# Mutations in a minibinder against a pyridoxamine 5'-phosphate oxidase family protein

The target was a pyridoxamine 5'-phosphate oxidase family protein from Actinomycetes.

Target sequence: MKAPQRSAQRFDHAGLEILDAADCLKLMQTVPIGRIVFTEGGLPTVRPVNFTIDGETVVFCTADGDKYRAAERGDIVAFETDSIDAVSQTGWTVTVVGHLSRLTDAETTDVSLDLPARSWVPGRWPHFIRLTVESLRGRRVMIWPPPGDDALLGDRNGQRDES

Starting binder sequence: SKKDEYYSVAASIVYVLLEKAGGDRSKRREAIEIMFALRDLIENYLDEIDLEDMKEFLKELKEN

A model of the two together, with the target as the first chain:
Amino acid sequence: MKAPQRSAQRFDHAGLEILDAADCLKLMQTVPIGRIVFTEGGLPTVRPVNFTIDGETVVFCTADGDKYRAAERGDIVAFETDSIDAVSQTGWTVTVVGHLSRLTDAETTDVSLDLPARSWVPGRWPHFIRLTVESLRGRRVMIWPPPGDDALLGDRNGQRDES
Amino acid sequence: SKKDEYYSVAASIVYVLLEKAGGDRSKRREAIEIMFALRDLIENYLDEIDLEDMKEFLKELKEN
């Protein structure tokens, strides 16, 4: 009889460990830069942004009028952030899909204290944007074969999830 | 538009205030509140604001 375990690790079809939402939000708070993915002039566009987490939302500022207009419309966008160690080739990635919206003045005052000064651009009026999370997907990144201390190898009496 | 140059100068004023505040959260909050006051002045009282006065204030702010 094996000792009870926490919830089983799950893996996607590519072998990456699937992270739950709480782990995703915690990991996102450990890095300062992510990428907003949106449509500009009918074309997909990726822009790096400094961001902060406010509850379960992503907040960033931009001088980009197209991103501000997208927030005014409530557009759906993606956001990605990650931390990957080039030497070990391990780490994590989190992707968010959700709706943009503008922050109120009161919300902006409180949240902007956590954004670095370089989030502002001299001579360009800032726009503060919230991304409300509708879909959140996180993965642990590792090279195959995985690190040798895989608890699944030690106690499995059969095959692991093939999904 | 006529407001664009006002906003550009105002944005620069706010940037300098944030640089001076550094990590002081109280001063950072004041800078953000000034940002909203400047927006309100530009939106509601544009004809009462002299752009050259704003530019001179920015210059003095950078020198202190």
């Amino acid at each position: 009889m094996k000792a009870p375990q926490r919830s089983a690790q799950r893996f996607d079809h590519a072998g990456l460990e699937i992270l739950d939402a709480a782990d995703c939000l915690k990991l996102m708070q450990t890095v300062p830069i992510g990428r907003i993915v949106f449509t500009e002039g009918g074309l997909p566009t990726v822009r790096p942004v400094n961001f902060t987490i406010d509850g379960e939302t992503v907040v960033f500022c931009t001088a980009d009028g197209d991103k501000y207009r997208a927030a005014e419309r409530g557009d759906i966008v993606a956001f990605e952030t990650d931390s990957i160690d080039a030497v070990s080739q391990t780490g994590w990635t989190v992707t968010v899909v959700g709706h943009l919206s503008r922050l109120t003045d009161a919300e902006t005052t409180d949240v902007s204290l956590d954004l670095p000064a370089r989030s502002w651009v001299p001579g360009r009026w800032p726009h503060f944007i919230r991304l409300t999370v509708e879909s959140l997907r996180g993965r642990r990144v590792m090279i195959w074969p995985p690190p040798g201390d895989d608890a699944l190898l030690g106690d499995r009496n059969g095959q692991r999830d093939e999904s | 538009s006529k407001k664009d140059e006002y906003y550009s100068v105002a944005a620069s004023i706010v940037y300098v205030l944030l640089e001076k505040a550094g990590g002081d959260r109280s001063k950072r909050r004041e800078a953000i509140e000034i940002m909203f006051a400047l927006r309100d002045l530009i939106e509601n009282y544009l004809d009462e604001i002299d752009l050259e006065d704003m530019k001179e204030f920015l210059k003095e702010l950078k020198e202190n």

All structures and effects on binding were computed predictions, not measurements.

## Step 1: Leu18Ile

Leu18Ile, in the binder's first helix, was predicted to boost binding and gave the new parent. Both isomers rested against target Trp120, but binder Arg28 now also touched target Leu113 and hydrogen-bonded to its backbone. The change in branching may have adjusted how the helices sat on the target.

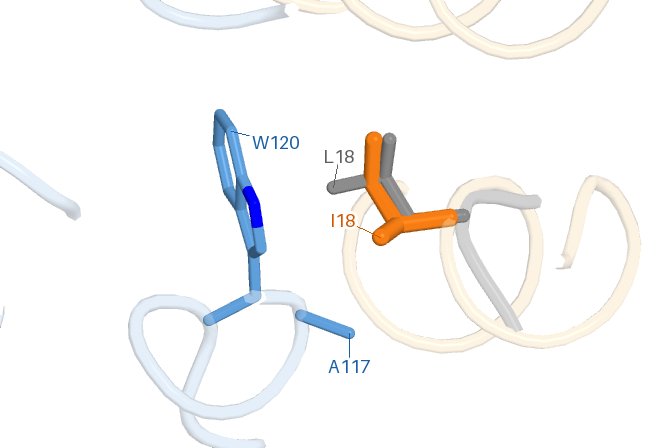
Leu18Ile near target Ala117 and Trp120, with the old side chain gray, the new one orange and target residues blue. Throughout, dashed lines are the polar contacts of just the one model drawn; the text goes by what most predictions agree on, which may be fewer bonds.

## Step 2: Arg25Trp

Arg25Trp, in the second helix, underperformed the parent in silico. Tryptophan kept the contact with target Leu113 but lost arginine's salt bridge to target Asp114. Binder Arg28 also lost its hydrogen bond to the Leu113 backbone.

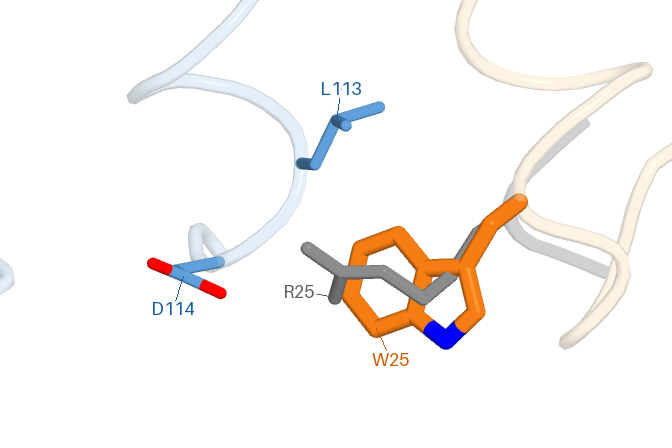
Arg25Trp beside target Leu113 and Asp114.

## Step 3: Arg39Tyr

Arg39Tyr, further along the second helix, was predicted to be very harmful. Arginine had paired with target Asp105 while lying against target Trp125. Tyrosine preserved only the packing, which suggested that the positive charge mattered here.

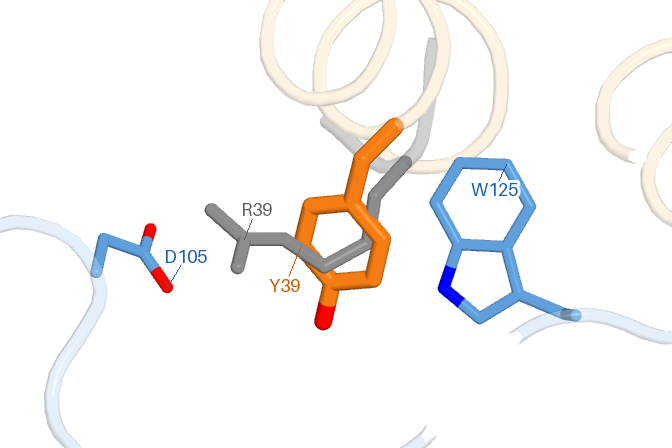
Arg39Tyr with target Asp105 and Trp125.

## Step 4: Tyr15Leu

With Tyr15Leu in the first helix, the design was predicted to bind worse. Tyrosine had spanned Trp120, Val121 and Pro122 of a target loop. Leucine missed Val121, probably because it lacked the ring's reach and flat surface.

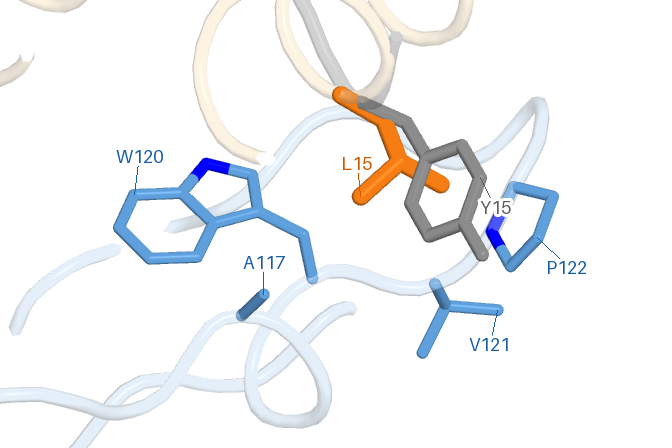
Tyr15Leu near target Ala117, Trp120, Val121 and Pro122.

## Step 5: Arg25Pro

Arg25Pro was predicted to be harmless but no improvement, so the parent stayed. Proline only grazed target Leu113, and both the salt bridge to target Asp114 and binder Arg28's hydrogen bond to Leu113 disappeared. Since Arg25Trp had lost the same bonds, its penalty may have come from bulk instead.

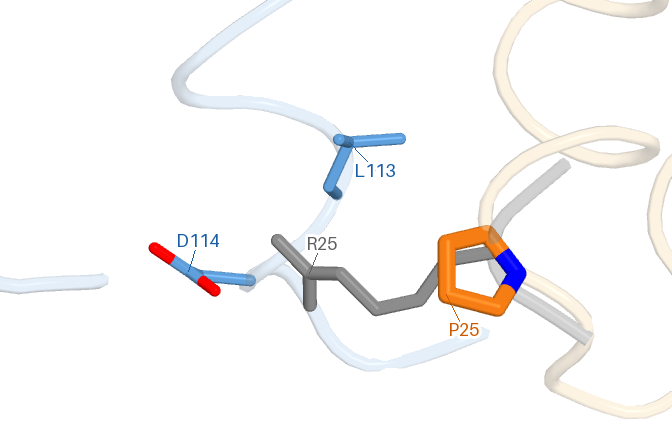
Arg25Pro beside target Leu113 and Asp114.

## Step 6: Ala10Phe

The predicted effect of Ala10Phe, in the first helix, was neutral, and it was not kept. Alanine had sat against target Trp125, whereas phenylalanine scarcely reached it. The added ring apparently found room but no useful partner.

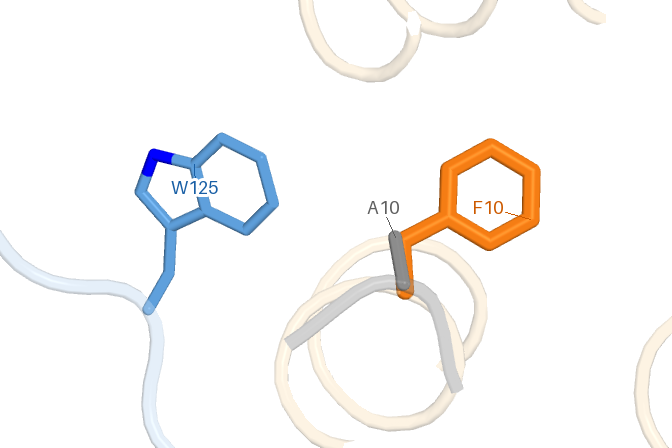
Ala10Phe next to target Trp125.

## Step 7: Arg29Asn

Arg29Asn, in the second helix, was predicted to diminish binding. Arginine had lain along target Thr109 and Leu113 and formed a salt bridge with target Asp110. Short, neutral asparagine merely brushed the first two and lost the bridge, a plausible source of the penalty. Binder Ser8 also lost its packing with target Gly123, and binder Arg28 its hydrogen bond to Leu113.

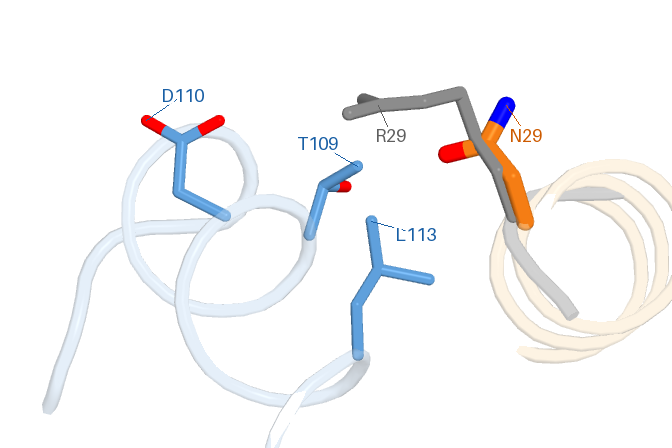
Arg29Asn with target Thr109, Asp110 and Leu113.

## Step 8: Arg28Gly

Arg28Gly, in the second helix, outperformed the parent in silico and was carried forward alongside Leu18Ile. Glycine gave up arginine's hydrogen bonds to the backbone of target Ser112, Leu113 and Leu115, and hardly met Leu113.

Its neighbours, however, engaged target Asp110 more closely. Binder Arg25 gained a salt bridge to it and a hydrogen bond to its backbone, while binder Arg29 shifted its packing from Leu113 to Asp110. Removing one of the clustered arginines may have let the others approach this acidic patch more favorably.

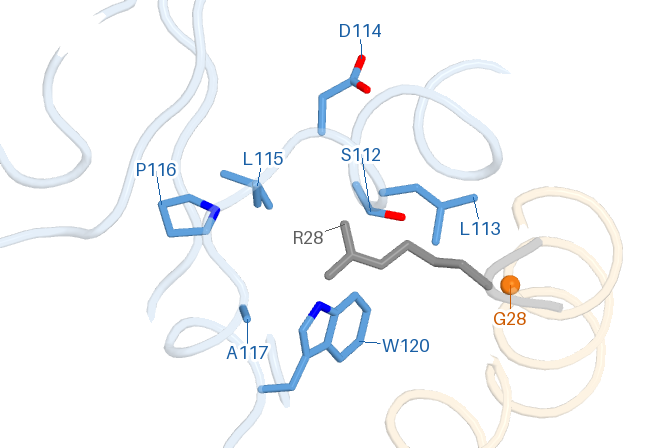
Arg28Gly near target Ser112 through Ala117 and Trp120.

## Step 9: Tyr7Ile

Tyr7Ile, early in the first helix, had a negative predicted effect. Both residues touched target Trp125, so the contacts alone did not explain the result. A flat aromatic ring may have matched the indole better than a branched chain did.

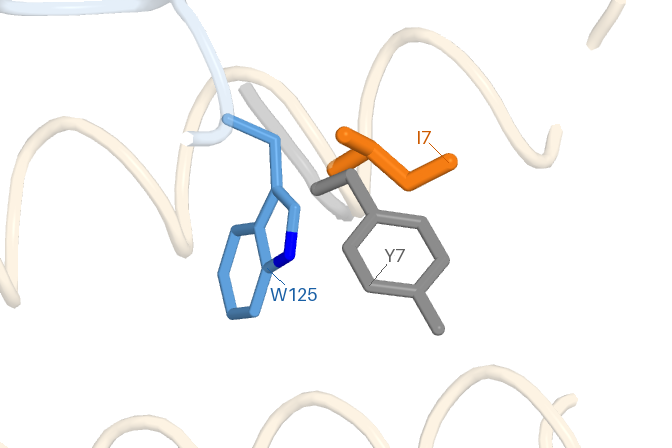
Tyr7Ile next to target Trp125.

## Step 10: Ala11Leu

Ala11Leu, in the first helix, was predicted to diminish binding sharply. Alanine had nestled against target Gly123, Arg124 and Trp125, whereas leucine met Trp120 and Gly123. Binder Ser12 lost its hydrogen bond to the Gly123 backbone, and binder Ala10 and Tyr15 parted from Trp125 and Trp120, respectively. Despite new contacts elsewhere, the larger side chain seemed to unseat the loop.

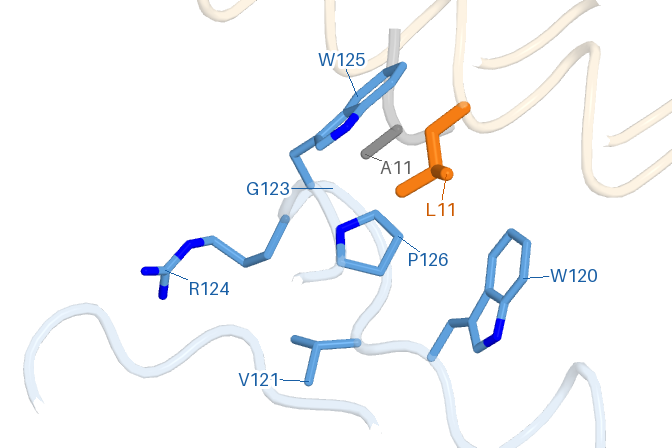
Ala11Leu with target Trp120, Val121 and Gly123 through Pro126.

## Step 11: Ile32Val

Ile32Val, in the second helix, was predicted to be helpful and joined the parent. Valine let go of target Leu113 but stayed on target Trp120, while binder Met35 gained contacts with target Trp120 and Pro126. The slightly smaller side chain probably allowed this methionine, one helical turn away, to settle against the loop.

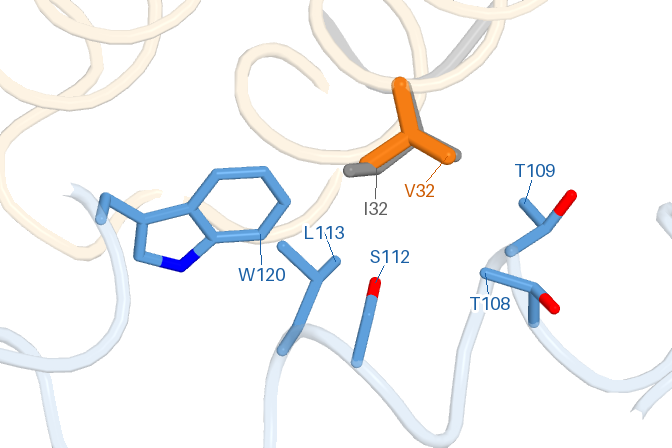
Ile32Val near target Thr108, Thr109, Ser112, Leu113 and Trp120.

## Step 12: Tyr15Pro

Tyr15Pro underperformed the new parent in silico. Like leucine, proline kept target Trp120 and Pro122 but missed Val121, again pointing to insufficient reach. It may also have strained the helix. Binder Ala11 gained a backbone hydrogen bond with target Gly123, but binder Arg25 lost its salt bridge to target Asp110.

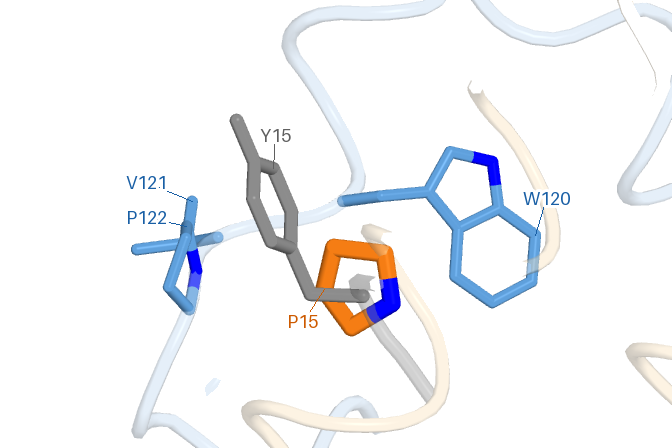
Tyr15Pro beside target Trp120, Val121 and Pro122.

## Step 13: Ile18Lys

The Ile18Lys variant was predicted to bind worse. Lysine still touched target Trp120, but binder Arg25 lost its hydrogen bond and salt bridge to target Asp110. A flexible, charged chain was presumably a poorer support here than a compact hydrophobic one.

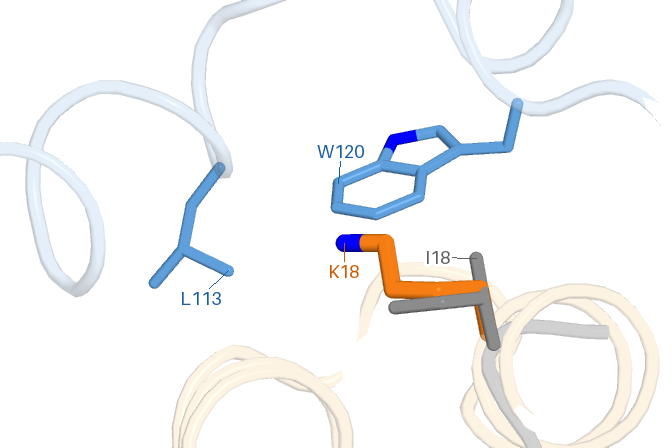
Ile18Lys near target Leu113 and Trp120.

## Step 14: Tyr7His

Tyr7His was predicted to be harmful. Histidine retained the packing with target Trp125 and added a hydrogen bond to it, and binder Ser8 bonded to the target Gly123 backbone. Such gains apparently did not offset the smaller ring, or the loss of binder Arg25's salt bridge to target Asp110 and binder Met35's contact with target Phe128.

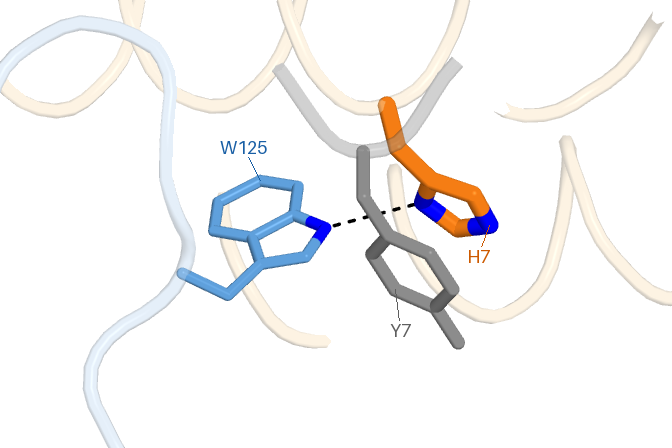
Tyr7His next to target Trp125.

## Step 15: Tyr7Met

For Tyr7Met, the predicted effect was negative. Methionine still lay against target Trp125, and binder Ser8 gained packing and a hydrogen bond with target Gly123, so no lost contact accounted for it. Together with isoleucine and histidine, it suggested a preference for tyrosine's broad aromatic face.

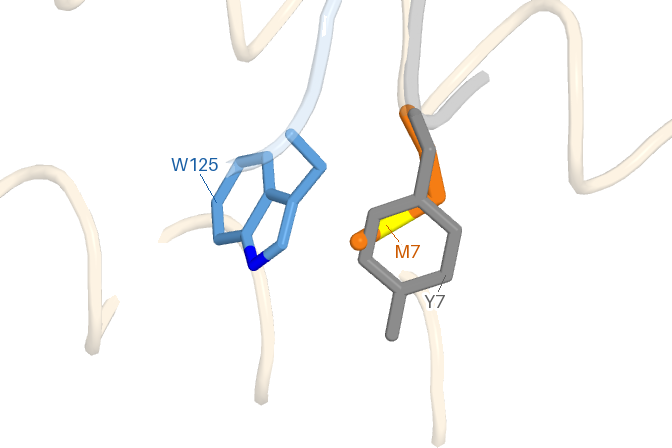
Tyr7Met beside target Trp125.

## Step 16: Tyr15Leu

Tyr15Leu, now in a parent that also carried Arg28Gly + Ile32Val, was predicted to bind far worse. Leucine again reached target Trp120 and Pro122 without Val121, although binder Ser8 gained contact with target Gly123. The contacts did not reveal why the penalty was larger in this background.

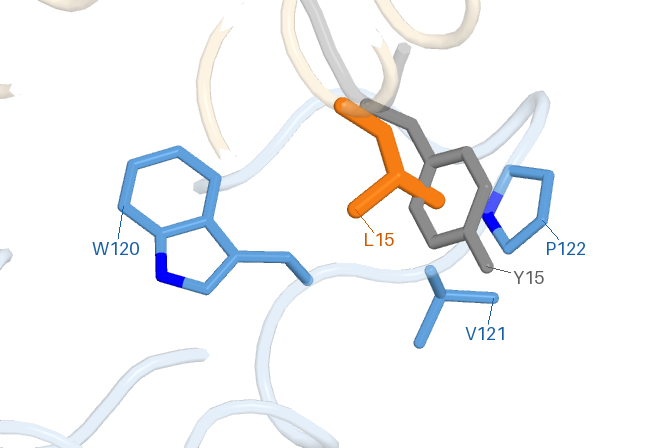
Tyr15Leu with target Trp120, Val121 and Pro122.

## Step 17: Phe36Arg

Phe36Arg, in the second helix, had a strongly negative predicted effect. Phenylalanine had covered target Asp105 and Thr108. Arginine left Thr108 and hydrogen-bonded to target Thr109 and the Asp105 backbone without forming a salt bridge, while binder Val32 moved from target Trp120 to Leu113. The polar bonds seemed a poor exchange for the ring's packing.

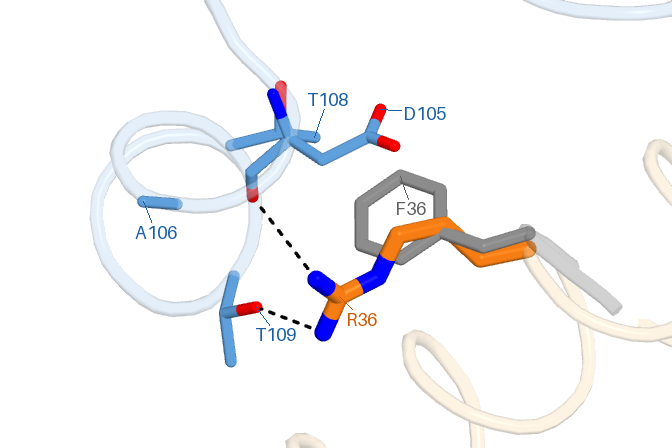
Phe36Arg near target Asp105, Ala106, Thr108 and Thr109.

## Step 18: Ala11Tyr

In silico, Ala11Tyr underperformed by a wide margin. Tyrosine touched much of the target loop and hydrogen-bonded to the backbone of its Trp120 and Val121. Yet it lost Trp125, binder Ser12 lost its bond to target Gly123, and binder Val14 and Tyr15 lost target Trp120 and Val121, respectively. As with leucine, bulk appeared to spoil the neighbours' fit.

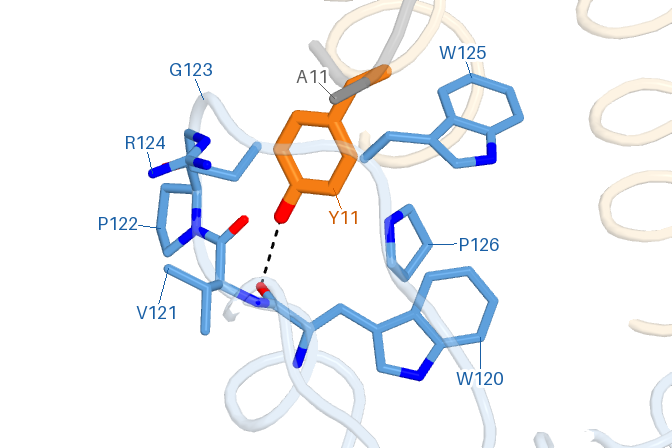
Ala11Tyr with target Trp120 through Pro126.

## Step 19: Met35Tyr

Met35Tyr, in the second helix, was predicted to diminish binding greatly. Methionine had reached target Trp120, Trp125, Pro126 and Phe128, of which tyrosine kept only Trp125. Packing on that indole also passed from binder Tyr7 and Ala10 to Val14 and Val32. A rigid ring probably could not follow the contour that the flexible thioether had filled.

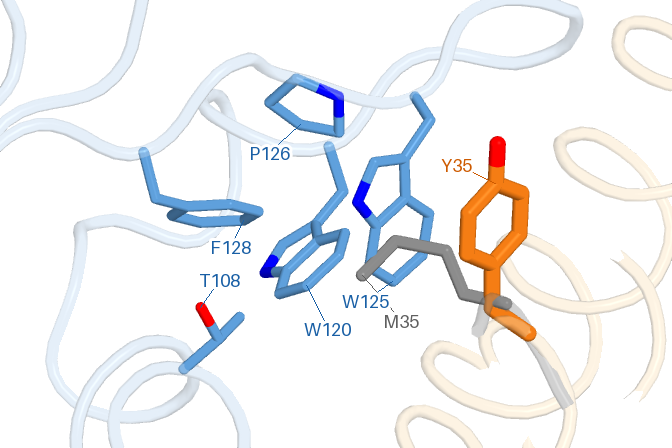
Met35Tyr near target Thr108, Trp120, Trp125, Pro126 and Phe128.

## The final design: Leu18Ile + Arg28Gly + Ile32Val

The best design carried Leu18Ile + Arg28Gly + Ile32Val. It was predicted to bind far better than the starting binder, and its interface was modelled with confidence.

Final sequence: SKKDEYYSVAASIVYVLIEKAGGDRSKGREAVEIMFALRDLIENYLDEIDLEDMKEFLKELKEN

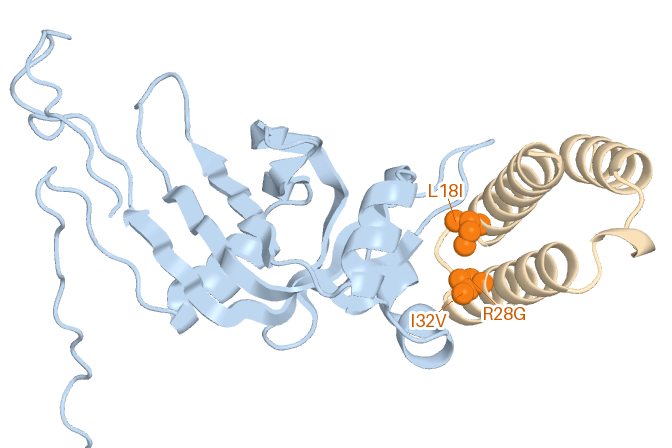
The final complex, with the target pale blue, the binder pale orange and side chains that differ from the start as orange spheres.

## What the predictions favored

The predictions favored a close, largely nonpolar fit around the target loop bearing Trp120 and Trp125. On the binder, this meant tyrosines at positions 7 and 15, a small alanine at 11, compact β-branched residues at 18 and 32, and a flexible methionine at 35. Binder Ser12, never itself mutated, hydrogen-bonded to the loop's backbone.

Against the target's acidic helical stretch, they favored a binder phenylalanine at 36 and arginines at 29 and 39, paired with target Asp110 and Asp105, respectively. Glycine was preferred to arginine at 28. In the parent tested, position 10 tolerated phenylalanine, and position 25 tolerated proline but not tryptophan.

The changes to avoid were bulk at 11, a rigid ring at 35, smaller replacements for either tyrosine, positive charge at 18 or 36, and loss of arginine at 29 or 39. New hydrogen bonds brought no net predicted benefit at 7, 11 or 36, where they came at the expense of existing packing.